# Side-chain swaps in a minibinder against Rasamsonia Msf1

The site on the Rasamsonia mitochondrial protein sorting factor Msf1 posed a problem of mixed chemistry. Aromatic and aliphatic side chains, on both helices and loops, lay beside charged residues and exposed backbone. A binder had to cover the greasy surface without stranding polar groups away from water.

Target sequence: MKVFASNCTFDYSWEEVSTANWRKYCPWNQKSTHVVAVDTLSRTVEPSTGILRTERLITCSQSVPRWVISLFGGNSLSYVYEVSYVDPIAKKVTMCSTNLTWSNVLNVRETVVYQPSPSMPDTKTDFKQEALITALCSGWQKIKNKVEEASVERFSQNAKRGREGFEAVLEMSRRVFGEQKERENQKIESS

Starting binder, 65 residues in four helices: EDDEEFKNKKLTNRDLMALFLLIEKAIDPDSPDEELLDELEEFLERRKGNRKARALLDYIRRHRQ

A model of the two together, with the target as the first chain:
């Protein structure tokens, strides 16, 4: 098992980040173009806490040669299962995901958390990401290590793309809301 | 050691799928790994009796030209 961990700070409020989280798979996110479908499987609110729980199935396209599909089964699509929690009282977004495709060879479990930055909680949000990557192939530690090392590197590259894409969604959301707010201010002043 | 014992064992379907994942990483133009490809090619060459191992070997060779 190998662990990837990353953190950063977005110059956006938790309210901005939590709103944009619903749109991270939208067409504006150029860095998620490998995603071909996002299906909401359930969405429930816990009455006593107000926590919103959302289950999603994410379908990605893969460049998998036909002969690979013929030999090992499967298809050109890969599937990821995601559960997210939005806690409005604690101001915390948690997302947990795992691969469903080829999970008998390689398992990736990801946890992402968004919370207000303690230093500037009204304008900045902390992002924390952890992935647990486990090779399940052979009992030979060298091959397992090589697969896990290669997978951590690939995950790190994809995580960078994902953060850049999410930043683009945040920038778009801020621009739209800022323009709307300015129009409303001008309307008030002129009335 | 572990590599030597693995060389003598029969390949499972799961092992062949893991070898495919390593090949995909090693041929990635963003992070090529010629030493890993050399190692994988030698390993698979000794196992050409397995149809899937032959397919993986051919895949490596097509990409290396």
């Amino acid at each position: 098992m190998k662990v990837f961990a990353s953190n950063c700070t977005f110059d956006y409020s938790w309210e901005e980040v939590s709103t944009a989280n619903w749109r991270k798979y939208c067409p504006w996110n150029q860095k998620s173009t490998h995603v071909v479908a996002v299906d909401t499987l359930s969405r429930t609110v816990e009455p006593s806490t107000g926590i919103l729980r959302t289950e999603r199935l994410i379908t990605c396209s893969q460049s998998v040669p036909r002969w690979v599909i013929s030999l090992f089964g499967g298809n050109s699509l890969s599937y990821v299962y995601e559960v997210s929690y939005v806690d409005p009282i604690a101001k915390k977004v948690t997302m947990c995901s795992t691969n469903l495709t080829w999970s008998n060879v390689l398992n990736v479990r990801e946890t992402v958390v968004y919370q207000p930055s303690p230093s500037m909680p009204d304008t900045k949000t902390d992002f924390k990401q952890e992935a647990l990557i486990t090779a399940l192939c052979s009992g030979w530690q060298k091959i397992k290590n090589k697969v896990e090392e290669a997978s951590v590197e690939r995950f790190s590259q994809n995580a960078k793309r994902g953060r850049e894409g999410f930043e683009a969604v945040l920038e778009m959301s801020r621009r739209v809301f800022g323009e709307q707010k300015e129009r409303e201010n001008q309307k008030i002043e002129s009335s | 050691e572990d590599d030597e014992e693995f060389k003598n064992k029969k390949l499972t379907n799961r092992d062949l799928m893991a070898l495919f994942l390593l090949i995909e990483k090693a041929i990635d133009p963003d992070s090529p790994d010629e030493e890993l490809l050399d190692e994988l090619e030698e390993f698979l060459e000794r196992r050409k009796g397995n149809r899937k191992a032959r397919a993986l070997l051919d895949y490596i060779r097509r990409h290396r030209q």

All structures and binding outcomes here were computational estimates, and none was measured. Each round applied swaps to the parent, meaning the best binder so far.

Round 1. E5→F/F6→L altered helix 1, where E5 had no regular partner and F6 lay against target W140 and I143. With these swaps in place, the binder appeared to match the parent in predicted binding, and the parent was retained. L6 kept W140 but lost I143, while F5 only grazed target G139 and W140. A smaller hydrophobe seemed adequate at position 6.

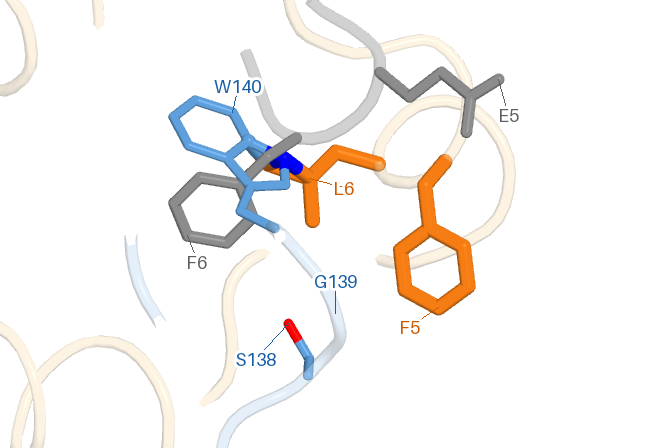
E5→F/F6→L near target S138, G139 and W140, with the old binder laid onto the new pose; old side chains are gray, new ones orange and target residues blue. The close-ups each come from a single predicted structure, whose polar contacts are dashed; only those that persist from model to model count as bonds in the text.

Round 2. E39→N/L56→M replaced a salt-bridge partner of target K146 in helix 3 and a leucine touching target W67 in helix 4. If both were made, the binder was expected to bind worse, so they were dropped. The complex could not be modelled reliably. Losing the charge or substituting a more flexible hydrophobe could each have been responsible.

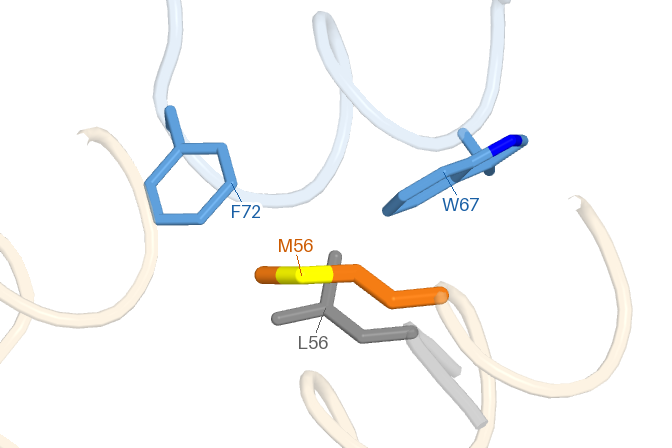
L56→M with target W67 and F72.

Round 3. K52→A/Y59→R changed helix 4. K52 had hydrogen-bonded to the backbone of target L71 and rested on L71 and F72, while Y59 lay against target W67. Following these swaps, the complex was predicted to be less stable, and the parent stood. No dependable pose emerged. Alanine lacks lysine's reach and its side-chain donor, a plausible cost, although R59 may have contributed.

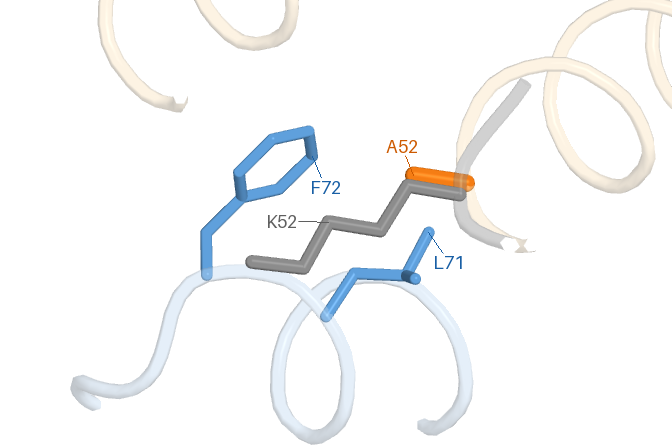
K52→A with target L71 and F72.

Round 4. F6→M/M17→L exchanged the ring contacting target W140 and I143 and a helix 2 methionine lying among target F72, W102 and V105. When these were introduced, predicted binding was essentially unchanged, and the parent was kept. L17 held the same partners, M6 retained only W140, and binder L21 lost touch with target L106. Both positions apparently tolerated another medium-sized hydrophobe.

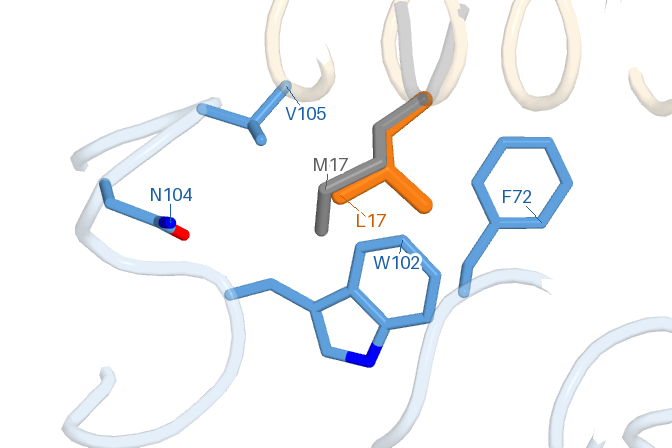
M17→L with target F72, W102, N104 and V105.

Round 5. D30→T/R51→A involved a loop aspartate that brushed target R161 and a helix 4 arginine that brushed target L71. With both in place, the binder was computed to bind about as well as the parent, which remained. T30 skimmed target Q157 and R161, and A51 had no lasting contact. These positions were probably too peripheral to matter much.

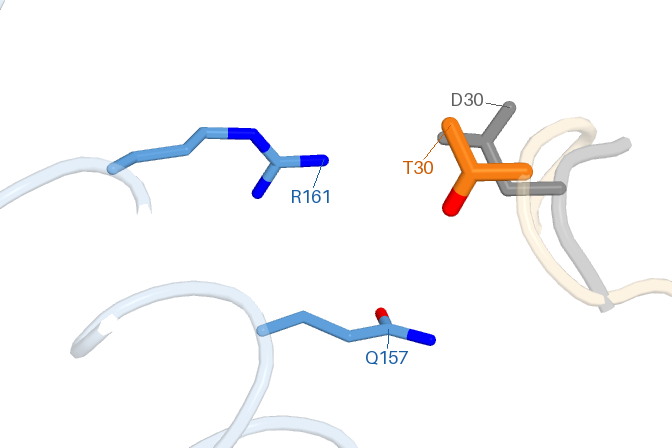
D30→T with target Q157 and R161.

Round 6. R14→Y/L22→E changed helix 2. R14 had hydrogen-bonded to the backbone of target N104 and touched V105 and C137, while L22 rested on target K146 and V147. If these swaps were made, binding was predicted to be far worse, and they were discarded. The binder could not be placed with confidence. A rigid ring may have fitted poorly at 14, and a carboxylate at 22 may have been costly to bury against valine.

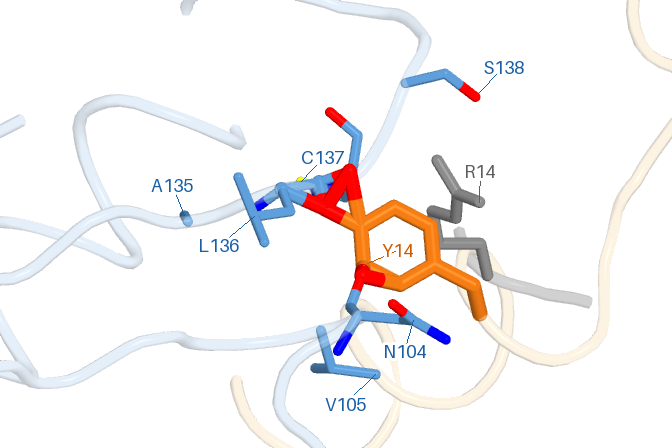
R14→Y with target N104, V105, C137 and S138.

Round 7. F6→L/L22→E replaced the phenylalanine on target W140 and I143 and the leucine on target K146 and V147. Following this pair, the modelled complex was far less stable, and the parent stayed. Again there was no trustworthy pose. Because F6→L had been tolerated in round 1, L22→E was the likelier cause. Position 22 seemed to need nonpolar contact with the valine and the lysine's hydrocarbon stem more than a charge to pair with K146.

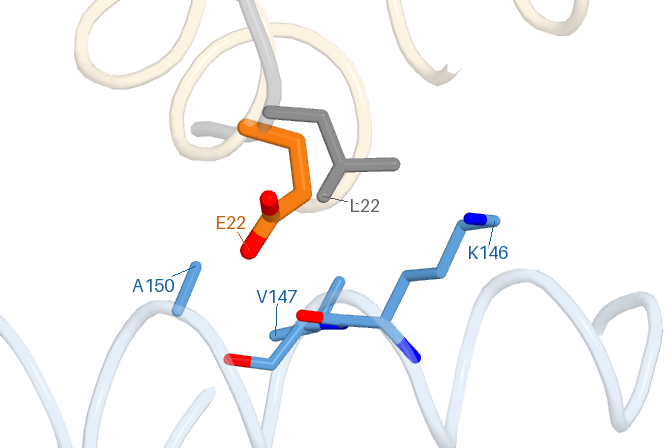
L22→E with target K146, V147 and A150.

Round 8. D2→E/D28→N altered a helix 1 aspartate touching target W140 and a loop aspartate at the fringe of target Q157. When they were introduced, computed binding hardly changed, and neither was carried forward. Both new residues lacked persistent contacts. Elsewhere, binder D15 gained a hydrogen bond to target W140 and binder L19 met target I143. Either the lost contacts were minor or the gains offset them.

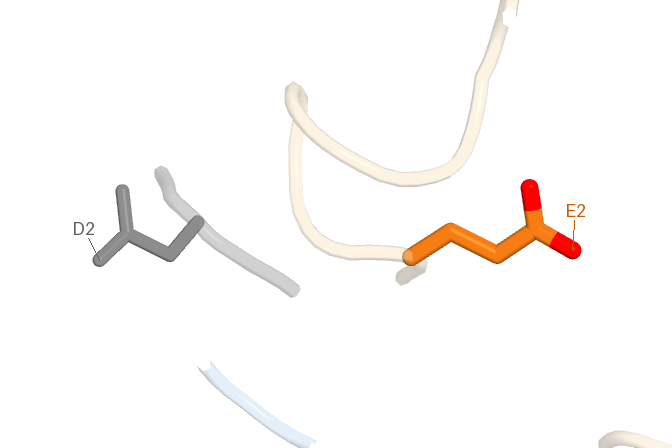
D2→E, with the old binder laid onto the new pose and no target residue near enough to draw.

Round 9. K9→M/L22→F replaced a loop lysine lying on target W140 and the leucine against target K146 and V147. With these in place, the binder was predicted to underperform the parent and was set aside. Its pose was uncertain. Phenylalanine preserved hydrophobicity, so position 22 may have been selective for shape too, although the loss of charge at 9 could also explain the result.

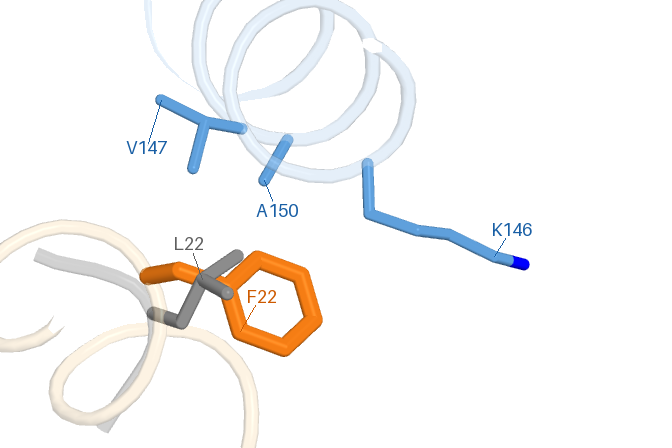
L22→F with target K146, V147 and A150.

Round 10. E5→W/K52→F changed a helix 1 residue with no stable contact and the lysine that bonded to the backbone of target L71 and touched L71 and F72. If both were made, weaker binding was expected, so the parent was kept. W5 found no steady partner. F52 touched L71 but lost the hydrogen bond and F72, and binder L21 lost target L106. Together with round 3, this suggested that the lysine's backbone bond was worth preserving.

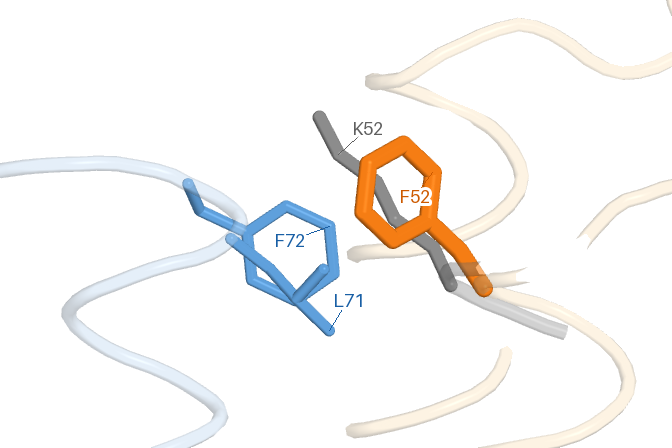
K52→F with target L71 and F72.

Round 11. D3→K/F20→Y replaced a helix 1 aspartate salt-bridged to target K142 and a helix 2 ring set against target V68 and W102. Following these swaps, the complex was predicted to be more stable, and this design became the parent. K3 made no regular contact, while Y20 kept both partners. Binder K9 gained a hydrogen bond to the backbone of target G139, and binder D15 and L19 met target W140 and I143, respectively. The salt bridge was evidently dispensable. A small repositioning may have helped, but neither swap could be credited alone.

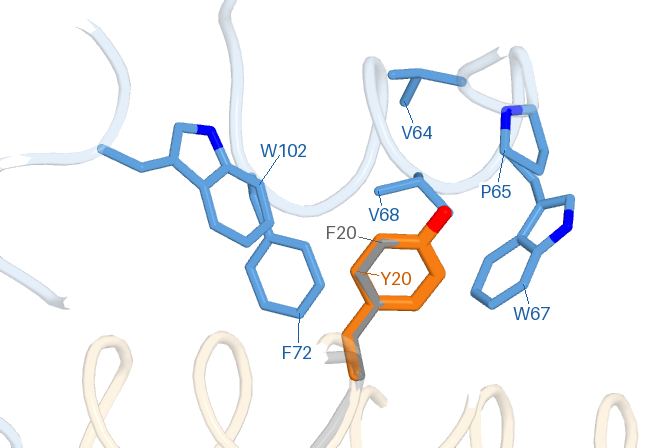
F20→Y with target V64, P65, W67, V68, F72 and W102.

Round 12. N13→D/L16→K changed two helix 2 residues that both lay on target F72. When they were introduced, predicted binding was greatly weakened, and they were rejected. D13 scarcely reached the ring, while K16 remained against it. Placing charged groups beside this hydrophobic side chain probably carried a desolvation cost that the remaining contact could not repay.

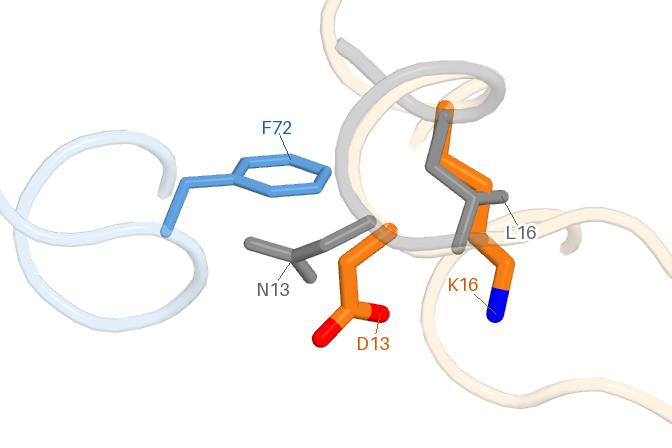
N13→D/L16→K with target F72.

Round 13. R14→E/K25→R altered helix 2. R14 had bonded to the backbone of target N104 and touched N104, V105 and C137. K25 had contacted target A150 and E153, forming a salt bridge with the latter. With these swaps in place, the binder appeared in the predictions to outbind the parent, and replaced it. E14 kept the same neighbours and hydrogen-bonded to N104, while R25 kept A150 and the salt bridge. Position 14 thus accepted either charge, perhaps because both side chains combine a flexible stem with a polar tip. The contacts did not reveal which swap helped.

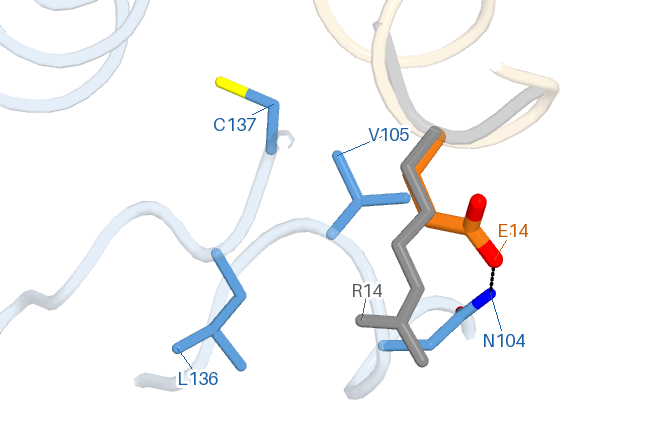
R14→E with target N104, V105, L136 and C137.

Round 14. E14→L/Y20→F replaced the glutamate engaging target N104, V105 and C137 and the tyrosine on target V68 and W102. If both were made, the binder was expected to bind far worse, so E14 and Y20 stayed. L14 touched only C137, whereas F20 retained both partners. The lost contacts pointed to a need for a polar tip at 14, although removal of the tyrosine hydroxyl may also have counted.

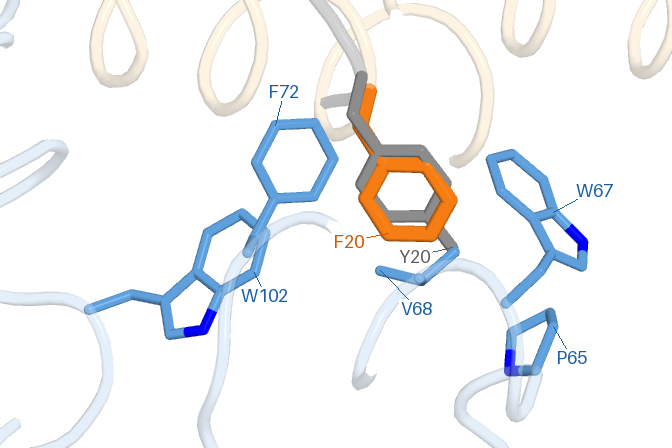
Y20→F with target P65, W67, V68, F72 and W102.

Round 15. M17→Q/Y59→E changed the methionine among target F72, W102 and V105 and the tyrosine on target W67. Following these swaps, the computed complex was more stable, and both were adopted. Q17 kept those neighbours and added a hydrogen bond to target N104, while E59 still touched W67. Binder Y20 now reached target W67, binder E24 formed a salt bridge with target R154, and binder A55 met target L71. Glutamine seemed to fill methionine's space, and the smaller residue at 59 may have let the helices settle differently.

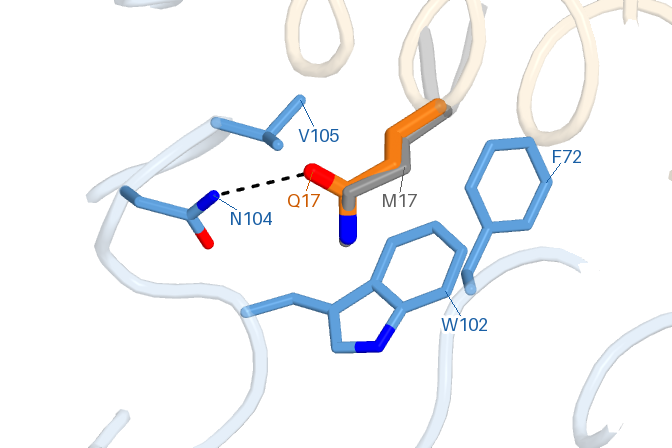
M17→Q with target F72, W102, N104 and V105.

Round 16. A18→W/E59→L replaced a helix 2 alanine against target C137 and the glutamate beside target W67. When they were introduced, modelled binding was much weakened, and the parent was retained. No convincing arrangement of the complex was found. An indole probably could not fit where a methyl group had sat, though an effect of L59 was not excluded.

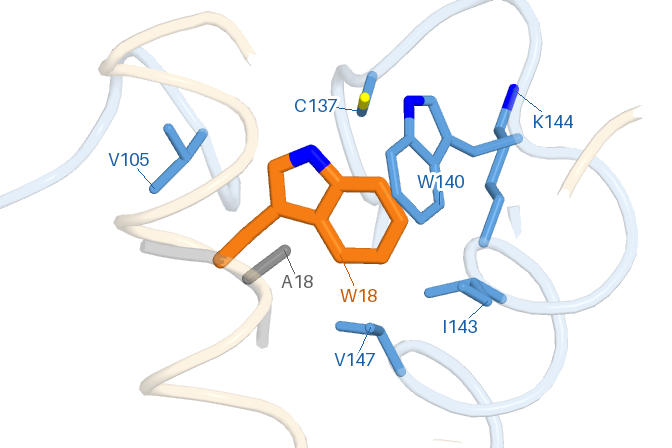
A18→W with target V105, C137, W140, I143, K144 and V147.

Round 17. S31→N/F43→I changed a loop serine just reaching target E153 and a helix 3 ring against target W140 and I143. With both in place, the binder was predicted to match the parent, which was kept. N31 hydrogen-bonded to E153, but I43 only grazed I143. Binder L22 gained target I143, and binder D15 lost its packing against W140. These gains and losses may have cancelled.

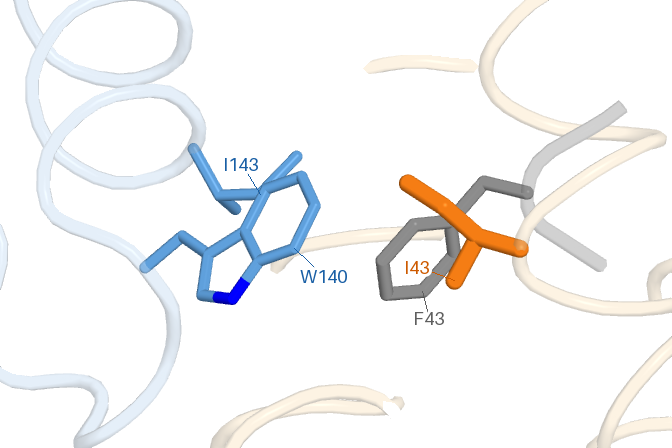
F43→I with target W140 and I143.

Round 18. K9→R/Q17→M replaced the lysine that bonded to the backbone of target G139 and touched W140, and the glutamine that bonded to target N104 among F72, W102 and V105. If these were made, the binder was expected to bind about equally well, and the parent stood. R9 bonded to the backbone of target S138 instead and left W140. M17 kept the packing without the hydrogen bond, which suggested that this bond was not essential and cautioned against crediting it with the gain in round 15.

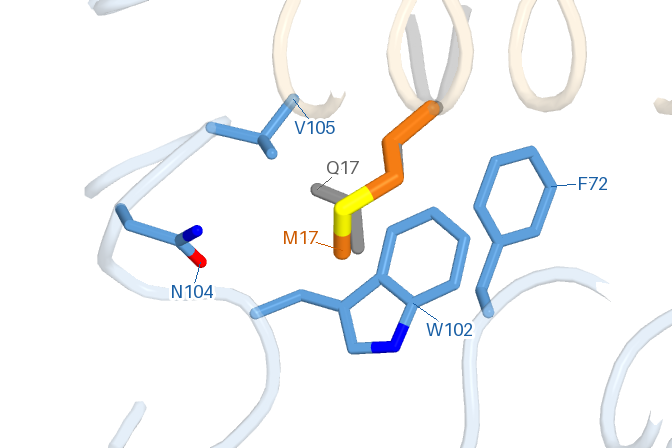
Q17→M with target F72, W102, N104 and V105.

The best design came from round 15 and carried D3→K/R14→E/M17→Q/F20→Y/K25→R/Y59→E. It was predicted to bind far better than the starting binder, with a confidently modelled interface.

Final sequence: EDKEEFKNKKLTNEDLQALYLLIERAIDPDSPDEELLDELEEFLERRKGNRKARALLDEIRRHRQ

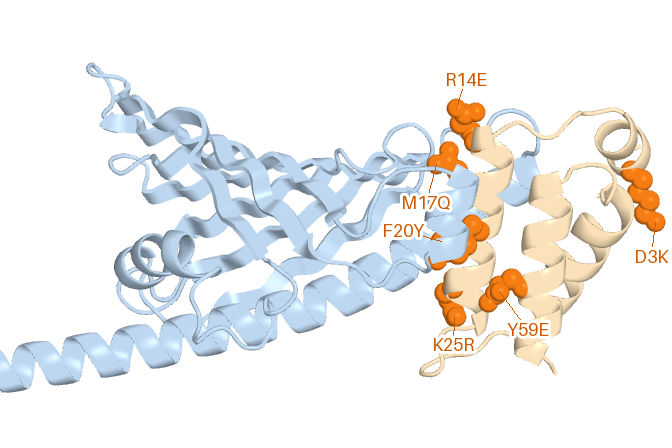
The final complex, with the target pale blue, the binder pale orange and side chains that differ from the start as orange spheres.

Overall, the predictions favored an interface carried by binder helix 2, though paired swaps left individual preferences tentative. They favored leucine at 16 against target F72, a small residue at 18 against target C137, an aromatic ring at 20 among target W67, V68, F72 and W102, and leucine at 22 on target K146 and V147. Position 17 accepted methionine, leucine or glutamine, while 14 suited a flexible polar residue near target N104. Around this core, the favored design kept binder K52 bonded to the backbone of target L71, binder L56 and E59 on target W67, and binder K9 and D15 bonded to the target loop at S138 and G139. Salt bridges joined binder E24, R25 and E39 to target R154, E153 and K146, respectively. Changes at binder positions 2, 6, 28, 30 and 51 were tolerated. The predictions argued for avoiding new charges beside target F72 or V147, bulky rings at binder positions 18 and 22, and hydrophobic replacements for the polar residues at 14 and 52.